Side-Chain Changes in a Minibinder for Mannose-6-Phosphate Isomerase

The target is mannose-6-phosphate isomerase from Desulfococcaceae, possibly a single domain of it. The binder is a 75-residue minibinder. All structures and binding effects described here were computed from models, and none has been tested in the laboratory.

Target: MEKISISDKLRTFDKYWQSKLVGEFNSQSVKLAKMKGEFDWHHHKTEDELFLILKGQLKVDFKNEYVTLNEGELFIVPRNRGHRLVAEQEVQLLVVEPKSTLNIERPQEENHADDDS

Starting design: GVEGLSEEERKERFIRLLQEAAREAFERNPNAPISLDLADYGAEAGITVEQAIRYKPEARRAVRALIRELRRAAQ

The starting design was modeled with a short strand beside a target strand. Binder Ile34 and Leu36 paired backbone to backbone with target Ile104 and Leu102. Before the strand, loop residue Pro33 packed against target Trp17, Phe39 and Arg106. After it, binder Asp40 formed a salt bridge with target Lys45. Helix 3 supplied Ile53, Lys56, Arg60, Val63, Arg64 and Arg71 along the same face. Each step below altered the parent sequence, meaning the best design so far, and a variant replaced its parent only if it was predicted to bind better.

1. Step 1 combined Leu38Phe and Ala39Ile, at the start of helix 2. Leu38 paired through its backbone with target Ser100 and packed on Ser100 and Leu102; Ala39 made only slight contact with Ser100. The model suggests that Leu38Phe/Ala39Ile leaves affinity for the target far lower than before, so the parent sequence was kept. No reliable placement emerged, so the new contacts cannot be read. Both side chains are bulkier, and crowding is a possible cause.

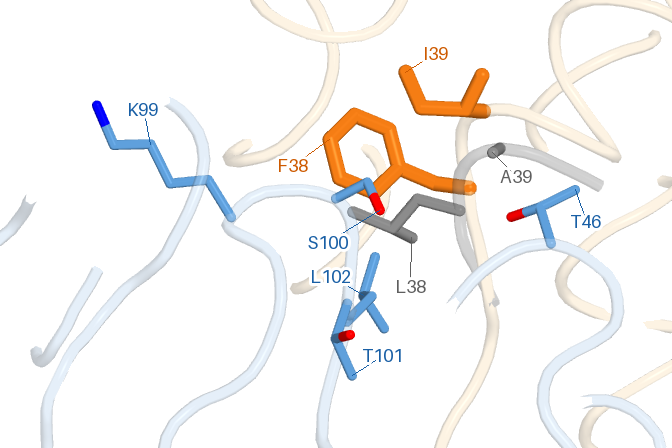
Leu38Phe and Ala39Ile beside target residues Thr46, Lys99, Ser100, Thr101 and Leu102, with the old side chains in gray, the new ones in orange and the target in blue. Each close-up shows one of several predicted models, with close polar atoms joined by dashes; the text follows the consensus of the predictions, so the two can differ.

2. Step 2 paired Lys56Pro with Arg60Asn, both in helix 3. The Lys56 side chain hydrogen-bonded to the backbone of target Lys99 and Thr101 and packed on Leu102, though it lay near the like-charged Lys31. Arg60 packed on target Leu102, Asp115 and Asp116 and hydrogen-bonded to the backbone of Asp115. The Lys56Pro/Arg60Asn variant was a drop, predicted to bind the target much worse. Again the model gave no trustworthy placement. Proline is poorly suited to the middle of a helix, which may have contributed.

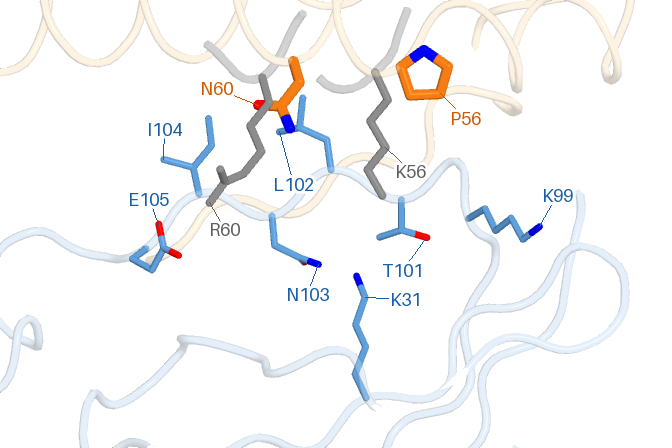
Lys56Pro and Arg60Asn beside target residues Lys31, Lys99, Thr101, Leu102, Asn103, Ile104 and Glu105.

3. Step 3 made three changes: Asn31Ser, Ile53Leu and Lys56Arg. Asn31, in the loop, hydrogen-bonded through its backbone to target Arg106; Ile53 packed on Lys99 and Ser100; Lys56 held the backbone of Lys99 and Thr101. The triple mutant should bind the target more avidly than the parent, by prediction, and it became the new parent sequence. Ser31 touched Arg106 only lightly, Leu53 kept Ser100, and Arg56 kept both hydrogen bonds. Elsewhere, binder Arg28 gained a salt bridge with target Asp40, and binder Asp37 a hydrogen bond to His44, while Arg64 lost its salt bridge with Glu105. The new polar contacts may have outweighed the losses, but no single change can be credited.

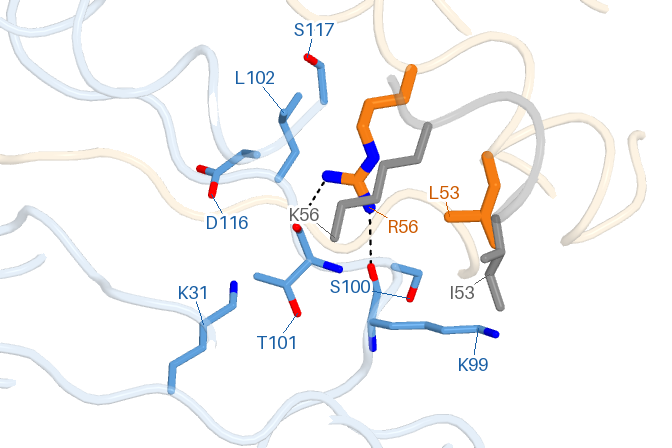
Ile53Leu and Lys56Arg beside target residues Lys31, Lys99, Ser100, Thr101, Leu102, Asp116 and Ser117.

4. Step 4 joined Pro33Gly, in the loop, to Leu38Met, in helix 2. Pro33 packed on target Trp17 and Phe39, and Leu38 kept its contacts with Ser100 and Leu102. If Pro33Gly/Leu38Met is tested, it should come out far ahead of the parent, according to the model, and both changes were carried forward. Gly33 now paired backbone to backbone with target Glu38 and Asp40, Ala32 packed on Glu38, and Met38 preserved every contact of Leu38. Glycine's backbone is freer than proline's, which may have allowed the new pairing, although the two changes were not separated.

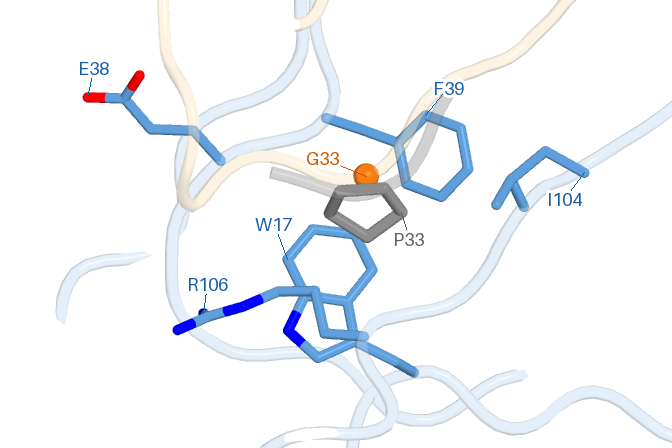
Pro33Gly beside target residues Trp17, Glu38, Phe39, Ile104 and Arg106.

5. Step 5 introduced Ala32His and Ile34Trp. Ala32 packed on target Glu38 and Asp40, while Ile34 paired through its backbone with Ile104. Given Ala32His/Ile34Trp, the variant is expected to fall far short of the parent in binding the target, and it was set aside. His32 kept only Glu38. Trp34 kept the strand pairing and added packing on target Asp40 and Ile104, but binder Asp40 lost its hydrogen bond to the backbone of Lys45. The larger side chains may have disturbed their neighbors.

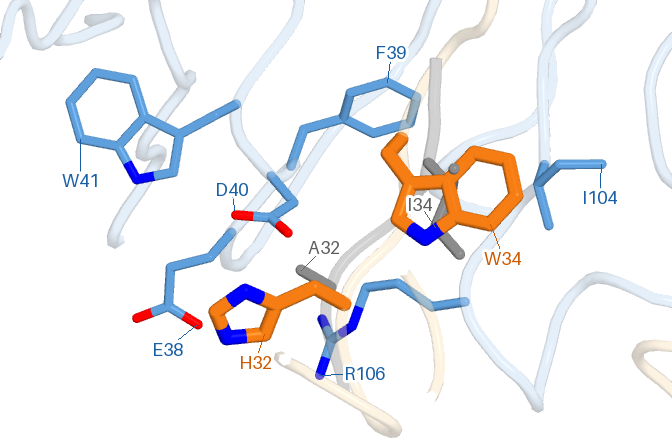
Ala32His and Ile34Trp beside target residues Glu38, Phe39, Asp40, Trp41, Ile104 and Arg106.

6. Step 6 tried Ala32Pro with Arg60Tyr. Ala32 touched target Glu38 and Asp40; Arg60 packed on Leu102 and hydrogen-bonded to the backbone of Asn103. The model suggests that Ala32Pro/Arg60Tyr leaves affinity for the target far lower than before, and the parent stood. Pro32 packed on Glu38 and Phe39, and Tyr60 on Leu102 and Ile104. Gly33 lost its pairing with Glu38, and Leu53 its packing on Ser100. Tyrosine's added packing apparently did not make up for the lost hydrogen bonds.

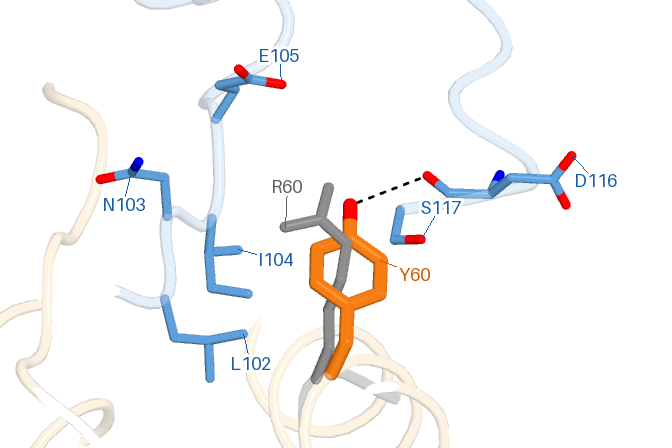
Arg60Tyr beside target residues Leu102, Asn103, Ile104, Glu105, Asp116 and Ser117.

7. Step 7 combined Gly33Glu and Arg56Tyr. Gly33 paired with the backbone of target Glu38 and Asp40, and Arg56 hydrogen-bonded to the backbone of Lys99 and Thr101. The Gly33Glu/Arg56Tyr variant was a drop, with much worse binding predicted. Glu33 packed on target Glu105 and Tyr56 on Leu102, but the earlier hydrogen bonds of both positions vanished, as did the salt bridge from Arg28 to target Asp40. Glutamate set against glutamate places like charges together, a likely handicap.

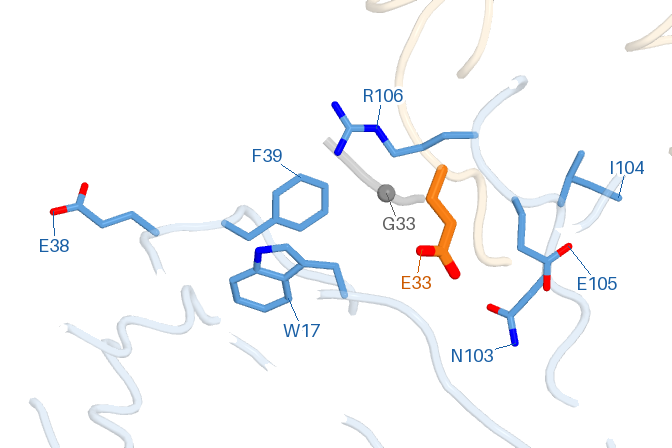
Gly33Glu beside target residues Trp17, Glu38, Phe39, Asn103, Ile104, Glu105 and Arg106.

8. Step 8 shortened two side chains, through Asn29Ser in the loop and Leu53Ala in helix 3. Asn29 hydrogen-bonded to target Glu38, and Leu53 packed on Lys99 and Ser100. The Asn29Ser/Leu53Ala mutant should bind the target far less avidly than the parent, by prediction, and was not adopted. Ser29 made only faint contact with Glu38 and Asp40, and Ala53 had no lasting contact, though Val63 gained packing on Leu102. The smaller side chains probably reached too little of the target.

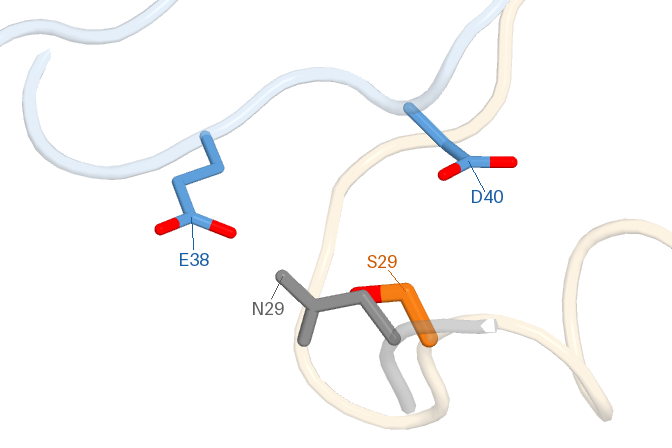
Asn29Ser beside target residues Glu38 and Asp40.

9. Step 9 made Ser31Thr and Gly33Ser. Ser31 hydrogen-bonded through its backbone to target Arg106, and Gly33 paired with Glu38 and Asp40. If Ser31Thr/Gly33Ser is tested, it should come out about level with the parent, according to the model; the parent was retained. Thr31 kept its bond. Ser33 kept its pairing, packed on Phe39 and Glu105, and added a side-chain hydrogen bond to the backbone of Arg106. The contacts do not explain why these additions brought no predicted gain.

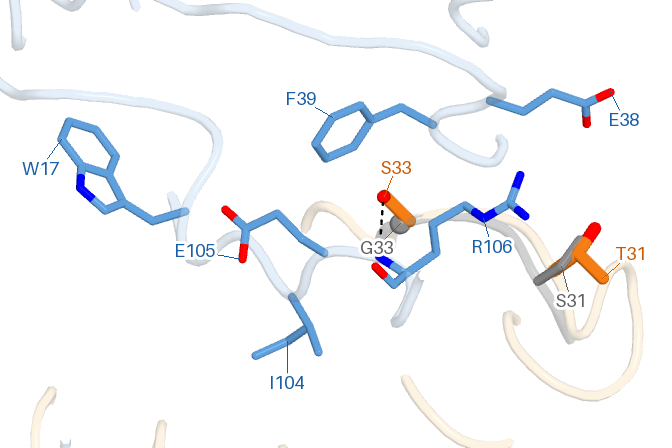
Ser31Thr and Gly33Ser beside target residues Trp17, Glu38, Phe39, Ile104, Glu105 and Arg106.

10. Step 10 placed Ala25Asn in helix 1 and Gly33Leu in the loop. Ala25 packed on target Asp40, and Gly33 paired with Glu38 and Asp40. Given Ala25Asn/Gly33Leu, the variant is expected to fall far short of the parent in binding the target, so neither change was kept. Asn25 found no stable partner. Leu33 packed on Phe39 and Glu105 but lost the backbone pairing, and Arg28 lost its salt bridge with target Asp40. Leucine's bulk may have displaced the loop.

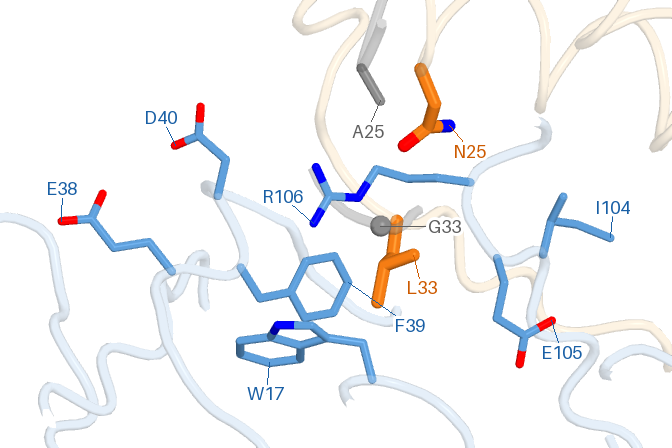
Ala25Asn and Gly33Leu beside target residues Trp17, Glu38, Phe39, Asp40, Ile104, Glu105 and Arg106.

11. Step 11 combined Ala32Gly and Arg56Glu. Ala32 packed on target Glu38 and Asp40, and Arg56 held the backbone of Lys99 and Thr101. The model suggests that Ala32Gly/Arg56Glu leaves affinity for the target lower than before, and the parent was unchanged. Gly32 only grazed Trp17 and Glu38, and Glu56 only grazed Leu102, while Ile67 gained packing on Pro107. The loss of arginine's two hydrogen bonds is a plausible cause.

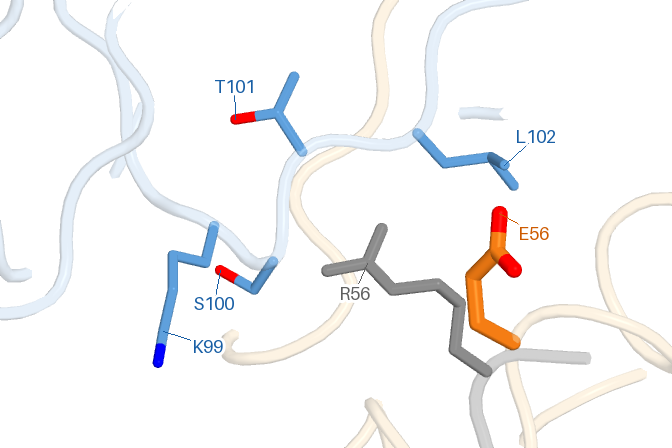
Arg56Glu beside target residues Lys99, Ser100, Thr101 and Leu102.

12. Step 12 joined Ser31Lys to Ile34Trp. Ser31 hydrogen-bonded through its backbone to target Arg106, and Ile34 paired with Ile104. The Ser31Lys/Ile34Trp variant was a drop, with much worse binding predicted. Lys31 made slight contact with Arg106 and Pro107. Trp34 again kept the pairing and packed on target Asp40 and Ile104, yet binder Asp40 lost its bond to Lys45 and Arg56 its bond to Lys99. Lysine near Arg106 also brings like charges together, which may have hurt.

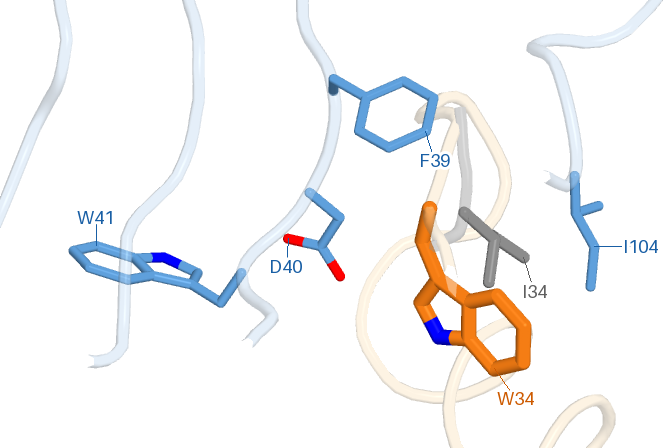
Ile34Trp beside target residues Phe39, Asp40, Trp41 and Ile104.

13. Step 13 altered helix 3 through Leu53Lys and Arg56Val. Leu53 packed on target Lys99 and Ser100, and Arg56 hydrogen-bonded to the backbone of Lys99 and Thr101. The Leu53Lys/Arg56Val mutant should bind the target less avidly than the parent, by prediction, and was dropped. Neither new residue kept a stable contact, although Val63 gained Leu102 and Arg64 the backbone of Asn103. Valine cannot replace arginine's side-chain hydrogen bonds, a probable part of the loss.

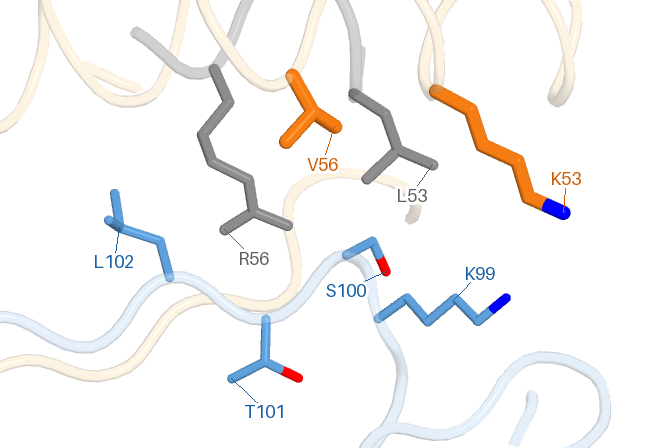
Leu53Lys and Arg56Val beside target residues Lys99, Ser100, Thr101 and Leu102.

14. Step 14 paired Gly33Leu with Arg64Ser. Gly33 held target Glu38 and Asp40 through its backbone; Arg64 packed on Ile104 and formed a salt bridge with Glu105. If Gly33Leu/Arg64Ser is tested, it should come out far behind the parent, according to the model, which stayed in place. Leu33 kept the pairing this time and packed on Trp17 and Phe39. Ser64 scarcely met Ile104; being small and uncharged, it could not replace arginine's salt bridge, a likely contributor.

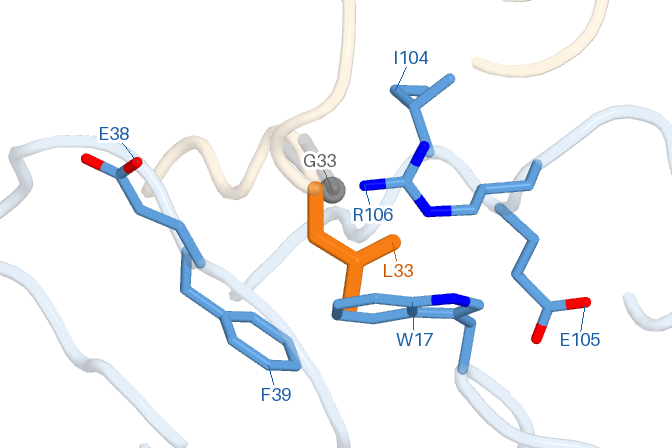
Gly33Leu beside target residues Trp17, Glu38, Phe39, Ile104, Glu105 and Arg106.

15. Step 15 combined Leu53Asn and Arg64His. Leu53 packed on target Lys99 and Ser100, and Arg64 contacted Ile104 and Glu105. Given Leu53Asn/Arg64His, the variant is expected to fall short of the parent in binding the target, and the parent was kept. Asn53 had no stable contact. His64 still packed on Ile104 but lost the salt bridge, while Val63 gained Leu102. Polar asparagine may be a poor substitute for leucine's packing.

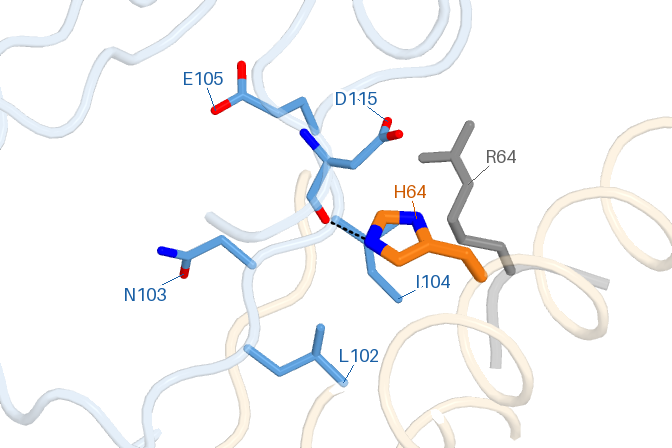
Arg64His beside target residues Leu102, Asn103, Ile104, Glu105 and Asp115.

16. Step 16 made Arg64Leu and Arg71Asn, both in helix 3. Arg64 packed on target Ile104 and formed a salt bridge with Glu105; Arg71 packed on Pro107. The model suggests that Arg64Leu/Arg71Asn leaves affinity for the target higher than before, and both changes entered the parent sequence. Leu64 packed on Ile104 and Glu110. Asn71 hydrogen-bonded to the backbone of Pro107 and packed on Gln108, while Ser31 lost its bond to Arg106. Nonpolar leucine plausibly suits Ile104, but the shares of the two changes are unknown.

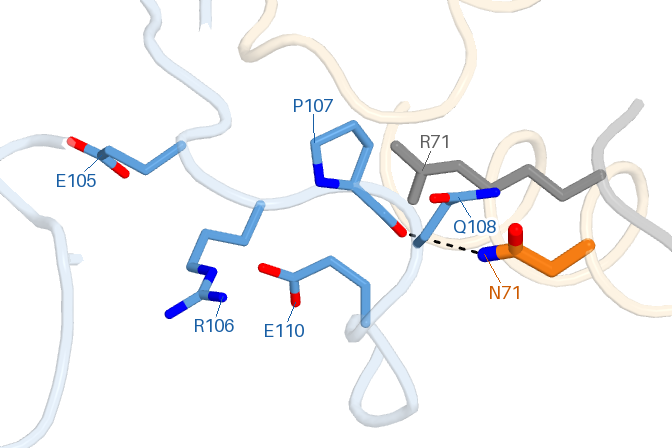
Arg71Asn beside target residues Glu105, Arg106, Pro107, Gln108 and Glu110.

17. Step 17 introduced Pro30Gly in the loop and Asp40Asn in helix 2. Pro30 packed on target Gln108; binder Asp40 packed on Lys45 and hydrogen-bonded to its backbone. The Pro30Gly/Asp40Asn variant was a drop, with much worse binding predicted, and was discarded. Neither new residue held a stable contact, the binder shifted on the target, and Asn29, Ala32 and Gly33 all lost contact with Glu38. Asparagine lacks the negative charge that suits Lys45, one possible reason.

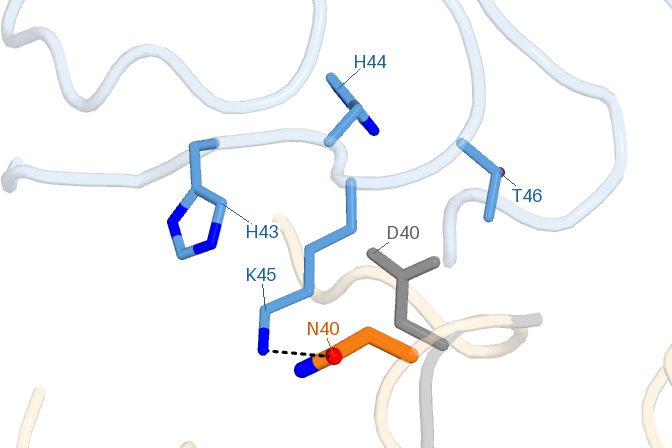
Asp40Asn beside target residues His43, His44, Lys45 and Thr46.

The best design overall was therefore the product of step 16. It carries Asn31Ser, Pro33Gly, Leu38Met, Ile53Leu, Lys56Arg, Arg64Leu and Arg71Asn, and is predicted to bind far better than the starting design.

Final design: GVEGLSEEERKERFIRLLQEAAREAFERNPSAGISLDMADYGAEAGITVEQALRYRPEARRAVLALIRELNRAAQ

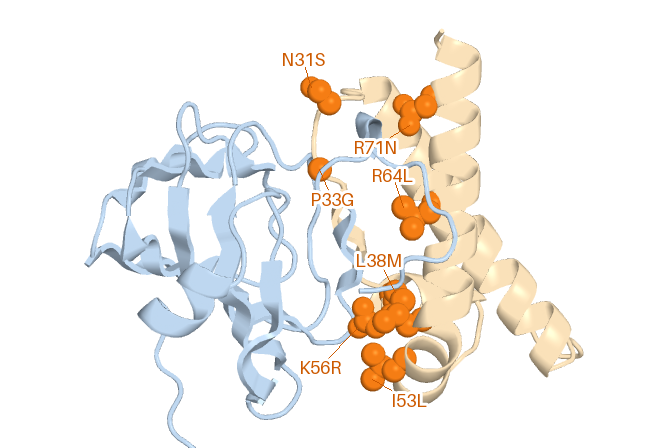
The whole final complex, with the target in pale blue, the binder in pale orange and the side chains that differ from the start as orange spheres.

What does this target want from a binder? The predictions favor a strand beside target residues Leu102 to Ile104, with a compact loop before it. At position 33, glycine did well and serine was tolerated, while glutamate and leucine appeared only in losing pairs. Leucine lost even when the backbone pairing survived, so that pairing alone is not enough. Alanine is favored at 32, and isoleucine over tryptophan at 34.

In helix 3, the predictions favor leucine at 53, near Lys99 and Ser100, and arginine at 56, whose side chain reaches the backbone of Lys99 and Thr101. Proline, tyrosine, glutamate and valine at 56 all came in losing combinations. Arginine also looks best kept at 60. Further along, leucine at 64 and asparagine at 71 were favored together. Near the target's charged residues, the model supports a binder aspartate at 40 beside Lys45 and an arginine at 28 facing Asp40, though position 28 was never varied.

The choices to avoid are bulk in the loop, proline within helix 3, and small or polar replacements for Leu53. Because every step changed at least two residues, these remain preferences for whole combinations, not proven effects of single residues.